Client: What surface of the target does this antibody Fv cover?

Consultant: A patch, mostly loops, on 6,7-dimethyl-8-ribityllumazine synthase from Methanosarcina barkeri. It takes in an aspartate-rich loop, the N-terminus and hydrophobic side chains near the C-terminus. Every structure and effect on binding described here comes from computation, not experiment.

Client: Here is the target sequence: MTISLGFVVAEFNRDLTYQMELLGREHAEFLGATVKETILVPGVFDMPLAIKKLCQRDDIDAVVTIGSVIEGDTDHDQVVMQHAARKIMDLSLEFNKPVTLGIPGPGMTRMAAHERVDYAKRAVEAAVKLVRRL

And the starting design: VH: QVQLVQSGAEVKKPGSSVKVSCKASGYTFTNYAISWVRQAPGQGLEWMGRINPLRGTTNYAQKFQGRVTITADKSTSTAYMELSSLRSEDTAVYYCARSKHWRPTAFALAYWGQGTTVTVSS VL: QSVLTQPPSASGTPGQRVTISCSGSSSNIGSSDVNWYQQLPGTAPKLLIYDDDERPRGVPDRFSGSKSGTSASLAISGLQSEDEADYYCAAREDSSNAGVFGGGIKLTVL

The two are predicted to dock like this:
């Protein structure tokens, strides 16, 4: 089963999200999946439109989101994460496609964020597992 | 049981259009793509295009681009294929077929309609 | 010309193993799943193999599929007279996201 993925990656905290993106791509290759397109967005709150554009494509089976929400990045980091997570689930149901959450936070230190870069790998694995099992 | 029931045989003149229907039952219509495949007498299978009924997105083989229109009516669970500017070489059996899997990149066709014979003659 | 290349015919005797080939490219067989169809005379095609090597429910295990690089194979063991049919390979063309079929191969059971 050849699985095609789309990535949506936040530019905010790019030192982290670049590493997360590379880990996600490596894991996709390990699982035999192809990353058809990656869309960079300024921040996690800006993801929904990019997710929708990838979900509309009939050559993409699932979408993986990649971001890092660190304590103090905004006064509203918890609100950002709550709304992003909810909208990710809504878009998944709207398009009948897995949209997986590779966005550790909210409320983590920068050190904790570096310890959680593997969330990108977990989100890729979840996407692949959902496509295979559903 | 998944079933695809197509409209009856048609005889057409060159230059006209034909619209074939494909009534689906036994599953959630919007969850699976419908493809159209034709077969001229004594010839092989030819993929024409498909529709994802959930949002109505289509993809057509380049050979038919501009002549084929595939649509779906969610309220009746029916897909349609319309082929315009008919020529004698469009004489064929036209099949609708449903994808096996919900993945938009899965092209295996598990369930087939009975076929619709379209004859183009003057 | 078919995008996927199949020999025009093959033959075998009852009980034999026959292998049917399908050649493509990195943009179709090399980047997508290969499916196989059986078409008995006067009938619609029937899905025989999907995802390179998986059998739908009701397809006997004497039918098997495999893929290597840009080529795919359908093997039929214990050949029976009712296996006389046309066989098509199929894949997705990655660049256009379009379906493609092989030209078909007529299998004769002697």
């Amino acid at each position: 089963m050849t699985i095609s993925l789309g990535f949506v990656v936040a530019e905010f905290n790019r030192d982290l999200t670049y590493q997360m993106e590379l880990l996600g791509r490596e894991h996709a290759e390990f699982l035999g999946a192809t990353v058809k397109e990656t869309i960079l967005v300024p921040g996690v709150f800006d993801m929904p439109l990019a997710i929708k554009k990838l979900c509309q494509r009939d050559d993409i089976d699932a979408v993986v989101t990649i971001g890092s929400v660190i304590e103090g990045d905004t006064d509203h980091d918890q609100v950002v994460m709550q709304h992003a997570a909810r909208k990710i689930m809504d878009l998944s149901l709207e398009f009948n496609k897995p949209v997986t959450l590779g966005i550790p936070g909210p409320g983590m230190t920068r050190m904790a964020a570096h310890e959680r870069v593997d969330y990108a790998k977990r989100a890729v694995e979840a996407a692949v597992k959902l496509v295979r099992r559903l | 049981q998944v079933q695809l029931v197509q409209s009856g045989a048609e005889v057409k003149k060159p230059g006209s259009s034909v619209k074939v229907s494909c009534k689906a039952s036994g599953y959630t219509f919007t969850n699976y793509a419908i493809s159209w495949v034709r077969q001229a007498p004594g010839q092989g299978l030819e993929w024409m295009g498909r529709i994802n009924p959930l949002r109505g997105t289509t993809n057509y083989a380049q050979k038919f681009q501009g002549r084929v229109t595939i649509t779906a009516d969610k309220s009746t669970s029916t897909a349609y294929m319309e082929l315009s500017s008919l020529r004698s070489e469009d004489t064929a059996v036209y099949y609708c077929a449903r994808s096996k899997h919900w993945r938009p990149t899965a092209f295996a066709l598990a369930y087939w309609g009975q076929g619709t014979t379209v004859t183009v003659s003057s | 010309q078919s995008v996927l290349t199949q020999p025009p015919s093959a033959s075998g005797t009852p009980g034999q193993r026959v292998t049917i080939s399908c050649s493509g490219s990195s943009s179709n067989i090399g980047s997508s799943d290969v499916n196989w169809y059986q078409q008995l005379p006067g009938t619609a095609p029937k899905l025989l193999i999907y995802d390179d090597d998986e059998r739908p429910r009701g397809v006997p295990d004497r039918f098997s599929g495999s893929k290597s690089g840009t080529s795919a194979s359908l093997a039929i063991s214990g050949l029976q007279s009712e296996d006389e049919a046309d066989y098509y390979c199929a894949a997705r063309e990655d660049s256009s996201n379009a379906g493609v079929f092989g030209g078909g191969i007529k299998l004769t059971v002697l």

Numbering runs sequentially along each chain, with no antibody scheme. What does heavy-chain Arg55→Met in CDR-H2 do?

Consultant: The modelled interaction gets slightly stronger. Arginine forms a salt bridge with target Glu94 and rests against target Phe95. Methionine gives up the bridge but lies against both Phe95 and Gln56 of the target, suggesting that a flexible nonpolar chain can make up for the charge pair. This mutant becomes the incumbent, the best design so far, on which new mutants are built and judged.

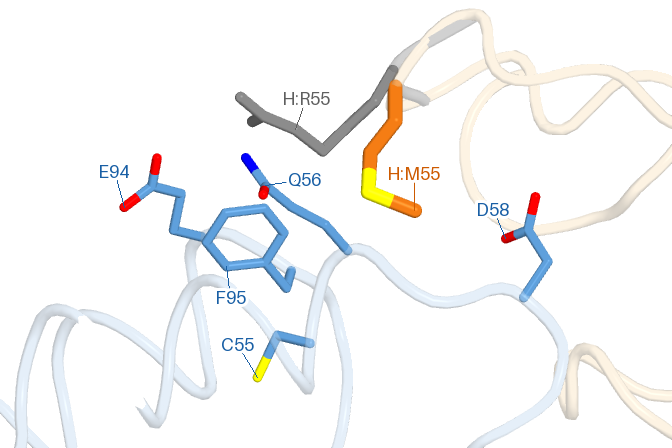
Heavy-chain Arg55→Met near target Gln56, Glu94 and Phe95, with the old side chain gray, the new one orange and target residues blue. In every panel, a dashed line is a polar contact in that particular model; a bond that most other predictions lack is treated as absent in the text.

Client: How about heavy-chain Asn31→Leu in CDR-H1?

Consultant: It weakens the modelled interaction. Asparagine hydrogen-bonds to target Asn96, which leucine, lacking a polar group, only grazes. Other contacts go too, including heavy-chain Leu54 against target Phe95, so the cost may extend beyond that bond. Asparagine stays.

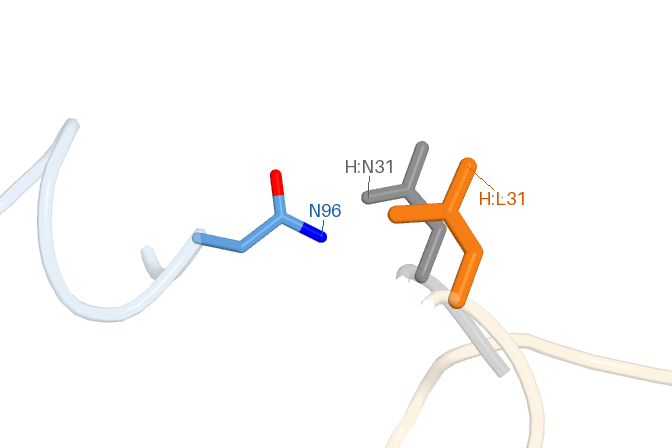
Heavy-chain Asn31→Leu beside target Asn96.

Client: And light-chain Asp94→Asn in CDR-L3?

Consultant: The modelled interaction is about the same, so the incumbent stands. A salt bridge to target Lys36 becomes a hydrogen bond, and a neutral partner of similar shape apparently serves about as well.

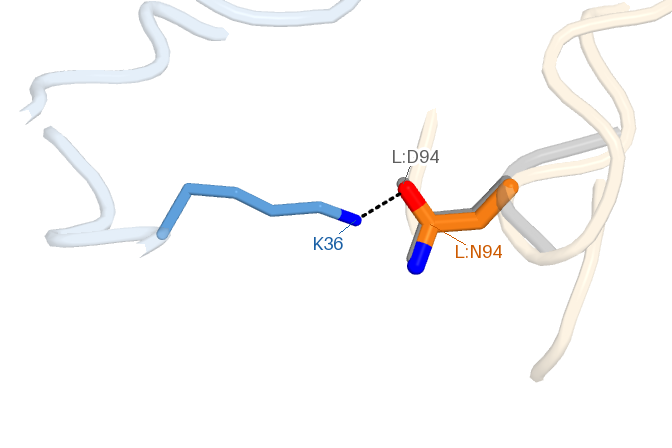
Light-chain Asp94→Asn beside target Lys36.

Client: What happens with heavy-chain Thr57→Ser in CDR-H2 plus light-chain Ser31→Ala in CDR-L1?

Consultant: Together they strengthen the modelled interaction, and both enter the incumbent. Heavy-chain Ser57 hydrogen-bonds to target Asp58 just as threonine does, and light-chain position 31 only brushes target Thr2 either way. Heavy-chain Asn31 loses its bond to target Asn96. These contacts do not explain the gain, and neither replacement can claim it alone.

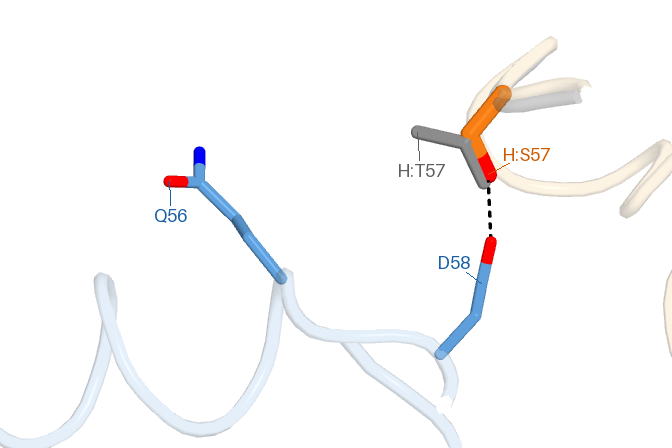
Heavy-chain Thr57→Ser near target Gln56 and Asp58.

Client: What about light-chain Arg92→Tyr and Asp94→Ser, both in CDR-L3?

Consultant: The modelled interaction gets weaker, and neither is kept. Tyrosine removes a positive charge from beside target Lys36 and settles against target Met1, but serine has no stable contact in place of aspartate's salt bridge to that lysine. Heavy-chain His101 also loses its hydrogen bonds to the backbone of target Val131 and Leu134. The losses may outweigh both the relieved repulsion and the contacts gained elsewhere.

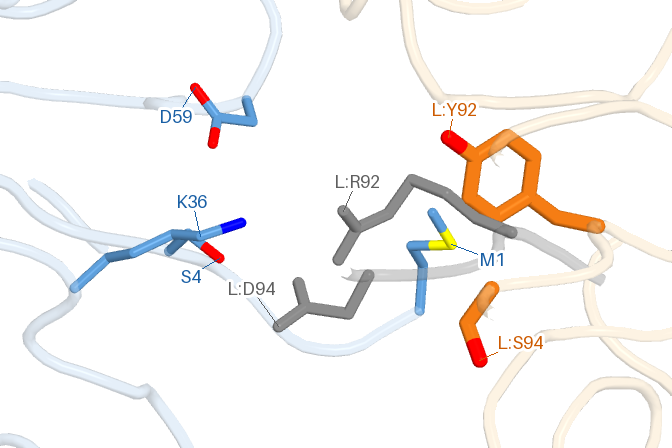
Light-chain Arg92→Tyr and Asp94→Ser near target Met1, Lys36 and Asp59.

Client: How does heavy-chain Pro104→Leu in CDR-H3 fare?

Consultant: It leaves the modelled interaction essentially unchanged. Proline fits against target Asp58, Asp61 and Lys97, while leucine touches only the first. That aspartate gains a salt bridge from heavy-chain Arg50 and loses a hydrogen bond from heavy-chain Asn52, so the changes may cancel. The incumbent keeps proline.

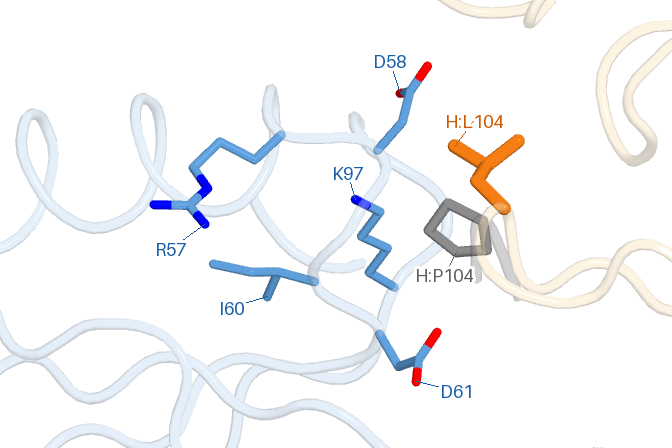
Heavy-chain Pro104→Leu among target Asp58, Asp61 and Lys97.

Client: And light-chain Ala31→Thr?

Consultant: The modelled interaction holds level. Both side chains merely skim target Thr2, so an added hydroxyl probably has little to work with at this edge of the interface. Alanine remains.

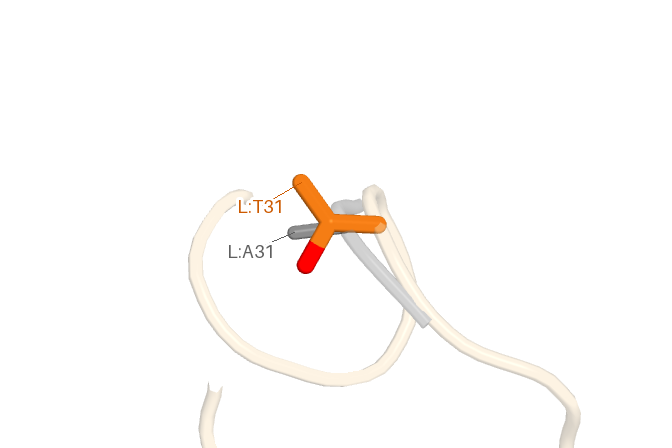
Light-chain Ala31→Thr, with no target residue close enough to draw.

Client: Suppose CDR-H3 takes heavy-chain Trp102→Val and Arg103→Tyr.

Consultant: The modelled interaction becomes far weaker. Tryptophan spreads across target Lys97, Pro98, Val131 and Leu134 and hydrogen-bonds to that leucine's backbone, whereas the small valine simply touches the leucine. Tyrosine keeps arginine's packing against target Asp61 and Val131, but loses the salt bridge to that aspartate, the bond to the target's Thr2 backbone and the contact with target Met1. Lost surface and lost charge plausibly both matter, though this pair cannot separate them. Both replacements are dropped.

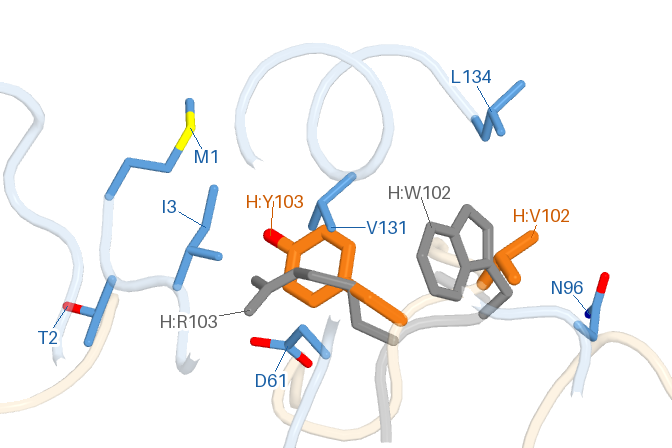
Heavy-chain Trp102→Val and Arg103→Tyr near target Met1, Thr2, Asp61, Val131 and Leu134.

Client: What if heavy-chain Met55→Arg and light-chain Ala31→Ser restore those starting residues?

Consultant: The modelled interaction is probably weaker, so the incumbent stays. Arginine still meets target Phe95 but lacks methionine's contact with target Gln56, and here it forms no bridge to target Glu94. Serine, like alanine, hardly reaches target Thr2. This fits methionine's earlier slight advantage, but the result is uncertain and belongs to both replacements.

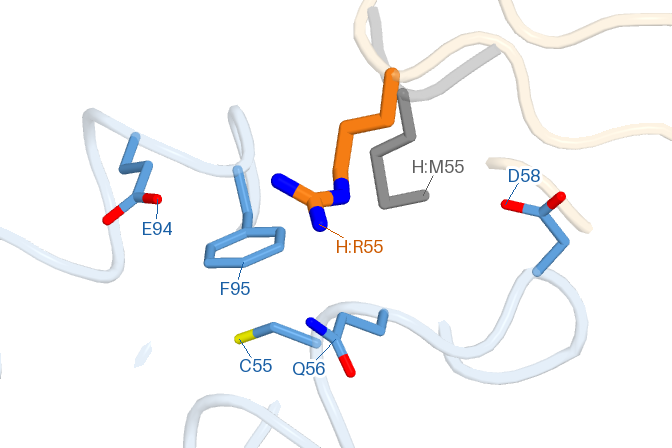
Heavy-chain Met55→Arg near target Gln56, Glu94 and Phe95.

Client: What does heavy-chain Trp102→Phe do on its own?

Consultant: It makes the modelled interaction weaker. Phenylalanine touches target Asn96 and Leu134 and bonds to the latter backbone to backbone, but no longer covers target Lys97, Pro98 or Val131. Neighbouring heavy-chain His101 loses its hydrogen bonds too. The patch seems to suit tryptophan's broader ring system, which is retained.

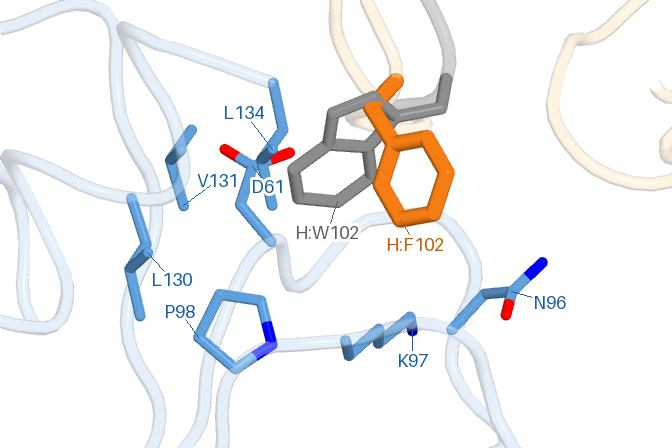
Heavy-chain Trp102→Phe among target Asn96, Lys97, Pro98, Val131 and Leu134.

Client: And heavy-chain Arg103→Tyr with Thr105→Asn, also in CDR-H3?

Consultant: That pair leaves the modelled interaction far weaker and is set aside. In the incumbent both positions converge on target Asp61, arginine through a salt bridge and threonine through side-chain and backbone hydrogen bonds. The mutant cannot be placed reliably on the target, so its contacts are unknown, and disruption around that aspartate is only a plausible cause.

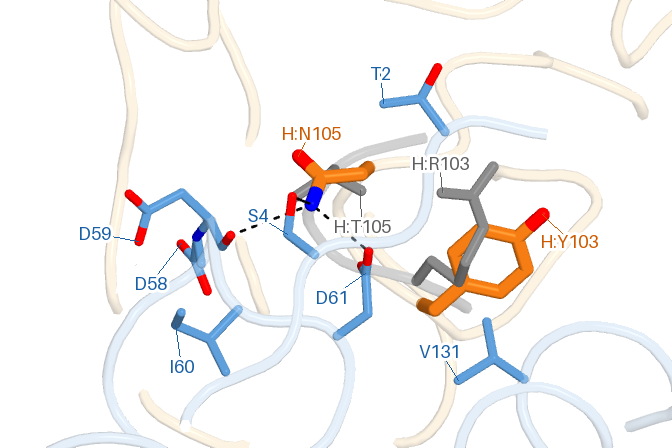
Heavy-chain Arg103→Tyr and Thr105→Asn with target Thr2, Asp59, Asp61 and Val131.

Client: How about light-chain Asp94→Tyr?

Consultant: The modelled interaction weakens. Tyrosine lies against target Lys36 and hydrogen-bonds to it through its own backbone, but the salt bridge is gone. Since asparagine is tolerated, lost charge alone is an unlikely explanation, and the lysine may prefer a compact polar partner. Aspartate stays.

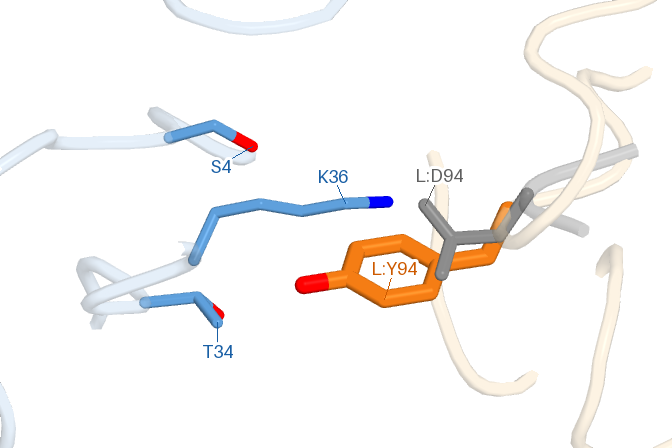
Light-chain Asp94→Tyr near target Ser4, Thr34 and Lys36.

Client: What comes of heavy-chain His101→Val in CDR-H3?

Consultant: A far weaker modelled interaction, so histidine is kept. It hydrogen-bonds to the backbone of target Val131 and Leu134, which valine's hydrocarbon side chain cannot do, and valine scarcely reaches that leucine. Heavy-chain Trp102 also loses its hydrogen bond, while heavy-chain Arg103 and Pro104 lose packing against target Asp61. Histidine may therefore help seat the whole loop.

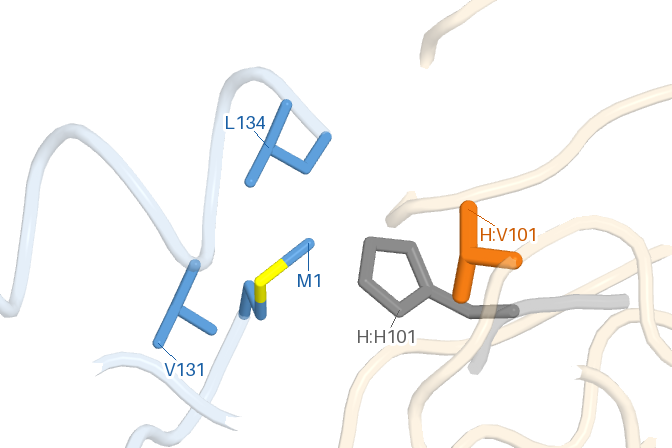
Heavy-chain His101→Val near target Met1, Val131 and Leu134.

Client: And light-chain Asp33→Gln in CDR-L1?

Consultant: Here the modelled interaction gets weaker. Both residues sit against target Met1 and Thr2 and hydrogen-bond to that threonine's backbone and side chain, so the direct contacts do not explain it. The extra length or missing charge might disturb CDR-H3, where heavy-chain His101, Arg103 and Pro104 all lose some contact. The incumbent keeps aspartate.

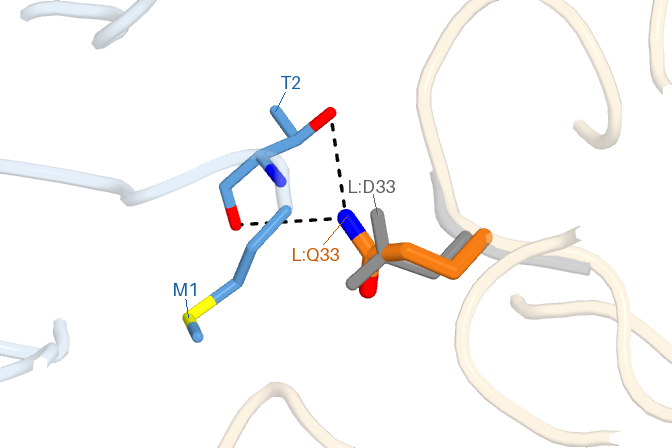
Light-chain Asp33→Gln beside target Met1 and Thr2.

Client: What about heavy-chain Ala33→Phe in CDR-H1?

Consultant: The modelled interaction gets stronger. Alanine has no lasting contact with the target, while phenylalanine reaches target Asp58, and heavy-chain Arg50 gains a hydrogen bond to that residue's backbone. The ring probably fills unused space, since even a charged residue offers surface to pack against. This mutant becomes the incumbent.

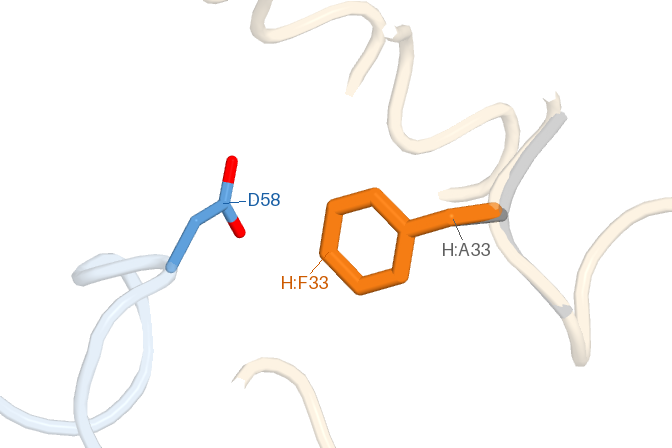
Heavy-chain Ala33→Phe beside target Asp58.

Client: How do heavy-chain His101→Trp and light-chain Asp94→Glu fare together?

Consultant: They weaken the modelled interaction and are not carried forward. Tryptophan finds no steady contact to replace histidine's bond to the backbone of target Leu134, and heavy-chain Arg103 loses its salt bridge to target Asp61. Glutamate preserves the bridge to target Lys36 and adds a bond from its backbone. Suspicion falls on the bulky tryptophan, although its effect is not isolated.

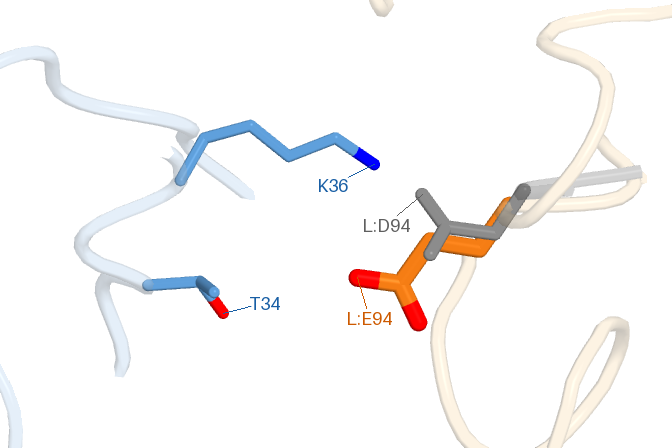
Light-chain Asp94→Glu near target Thr34 and Lys36.

Client: And heavy-chain Ser57→Thr by itself?

Consultant: There is no appreciable change in the modelled interaction, and serine stays. Either hydroxyl can hydrogen-bond to target Asp58, so the extra methyl seems unimportant here. That cautions against crediting serine alone for the earlier paired gain.

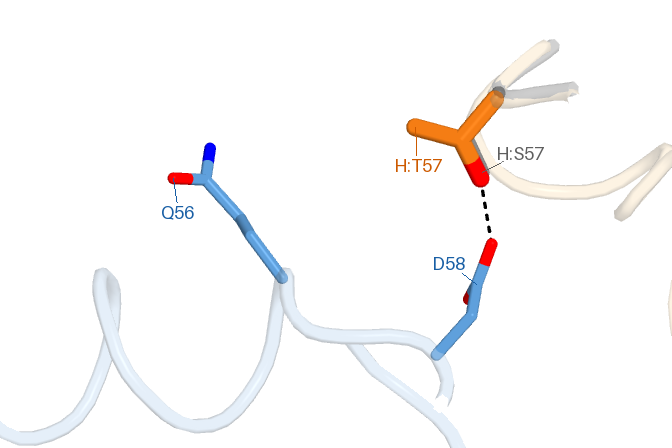
Heavy-chain Ser57→Thr near target Gln56 and Asp58.

Client: What does heavy-chain Met55→Lys do?

Consultant: The modelled interaction stays about as strong. Lysine keeps the contact with target Phe95 and trades packing against target Gln56 for a salt bridge to target Glu94, apparently an even exchange. Arginine can make the same contacts as lysine, so they do not explain its slight disadvantage. Methionine remains.

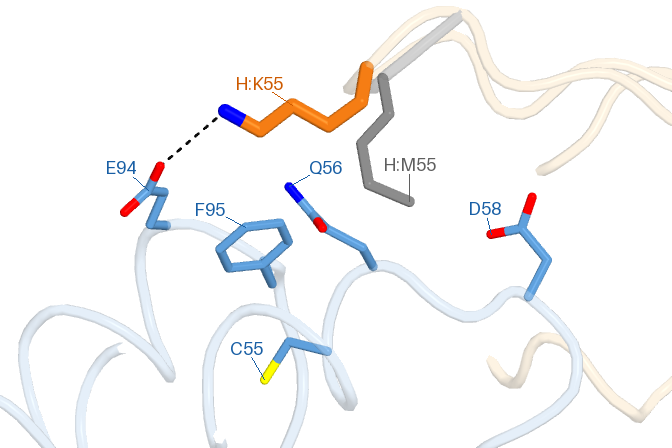
Heavy-chain Met55→Lys near target Gln56, Glu94 and Phe95.

Client: And heavy-chain Ser57→Met with Pro104→Arg?

Consultant: The modelled interaction is far weaker, and the incumbent stands. Its serine hydrogen-bonds to target Asp58, and its proline nestles among target Asp58, Asp61 and Lys97. Methionine lacks the hydroxyl and arginine may be hard to accommodate, but with no trustworthy placement for the mutant, both explanations are conjecture.

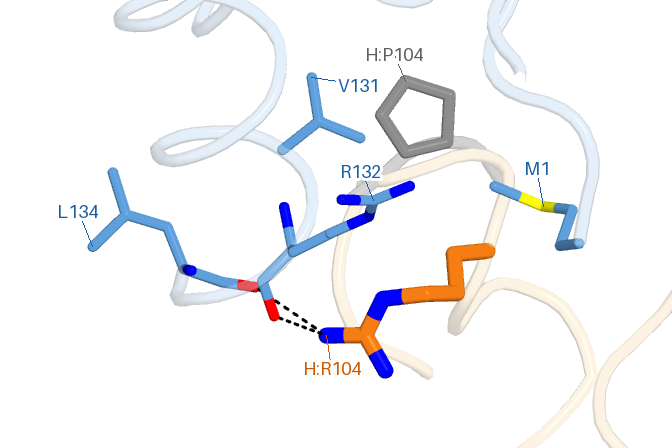
Heavy-chain Pro104→Arg, with the old binder laid onto the new pose, near target Met1, Val131, Arg132 and Leu134.

Client: Which design comes out best overall?

Consultant: The one carrying heavy-chain Ala33→Phe, Arg55→Met and Thr57→Ser with light-chain Ser31→Ala. Its modelled interaction is far stronger than the starting design's, and its interface is predicted with confidence.

Its sequence is: VH: QVQLVQSGAEVKKPGSSVKVSCKASGYTFTNYFISWVRQAPGQGLEWMGRINPLMGSTNYAQKFQGRVTITADKSTSTAYMELSSLRSEDTAVYYCARSKHWRPTAFALAYWGQGTTVTVSS VL: QSVLTQPPSASGTPGQRVTISCSGSSSNIGASDVNWYQQLPGTAPKLLIYDDDERPRGVPDRFSGSKSGTSASLAISGLQSEDEADYYCAAREDSSNAGVFGGGIKLTVL

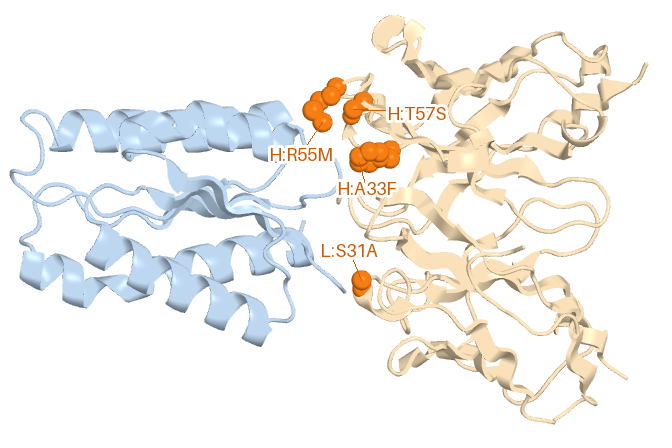
The whole final complex, with the target pale blue, the binder pale orange and side chains that differ from the start as orange spheres.

Client: So what does this target want from a binder?

Consultant: The predictions favor an interface centred on CDR-H3. Heavy-chain His101 supplies hydrogen bonding to the target's C-terminal backbone, and heavy-chain Trp102 lays a broad ring over target Pro98, Val131 and Leu134. Heavy-chain Arg103 and Thr105 meet target Asp61 with a positive charge and a hydroxyl, though the evidence for them comes from paired replacements.

Around target Asp58, they favor an aromatic ring at heavy-chain 33 and a small hydroxyl side chain at heavy-chain 57. Methionine or lysine at heavy-chain 55 suits target Phe95, and heavy-chain 104 accepts proline or leucine. Aspartate is preferred to glutamine at light-chain 33, against the target's N-terminus, while aspartate or asparagine at light-chain 94 suits target Lys36.

The predictions argue against shrinking heavy-chain Trp102, exchanging heavy-chain His101 or Asn31 for hydrophobic residues, and putting tyrosine at light-chain 94. They also strongly disfavor the pairs containing tyrosine at heavy-chain 103 or arginine at heavy-chain 104. Overall, they favor added packing from CDR-H1 and CDR-H2 that leaves CDR-H3 seated.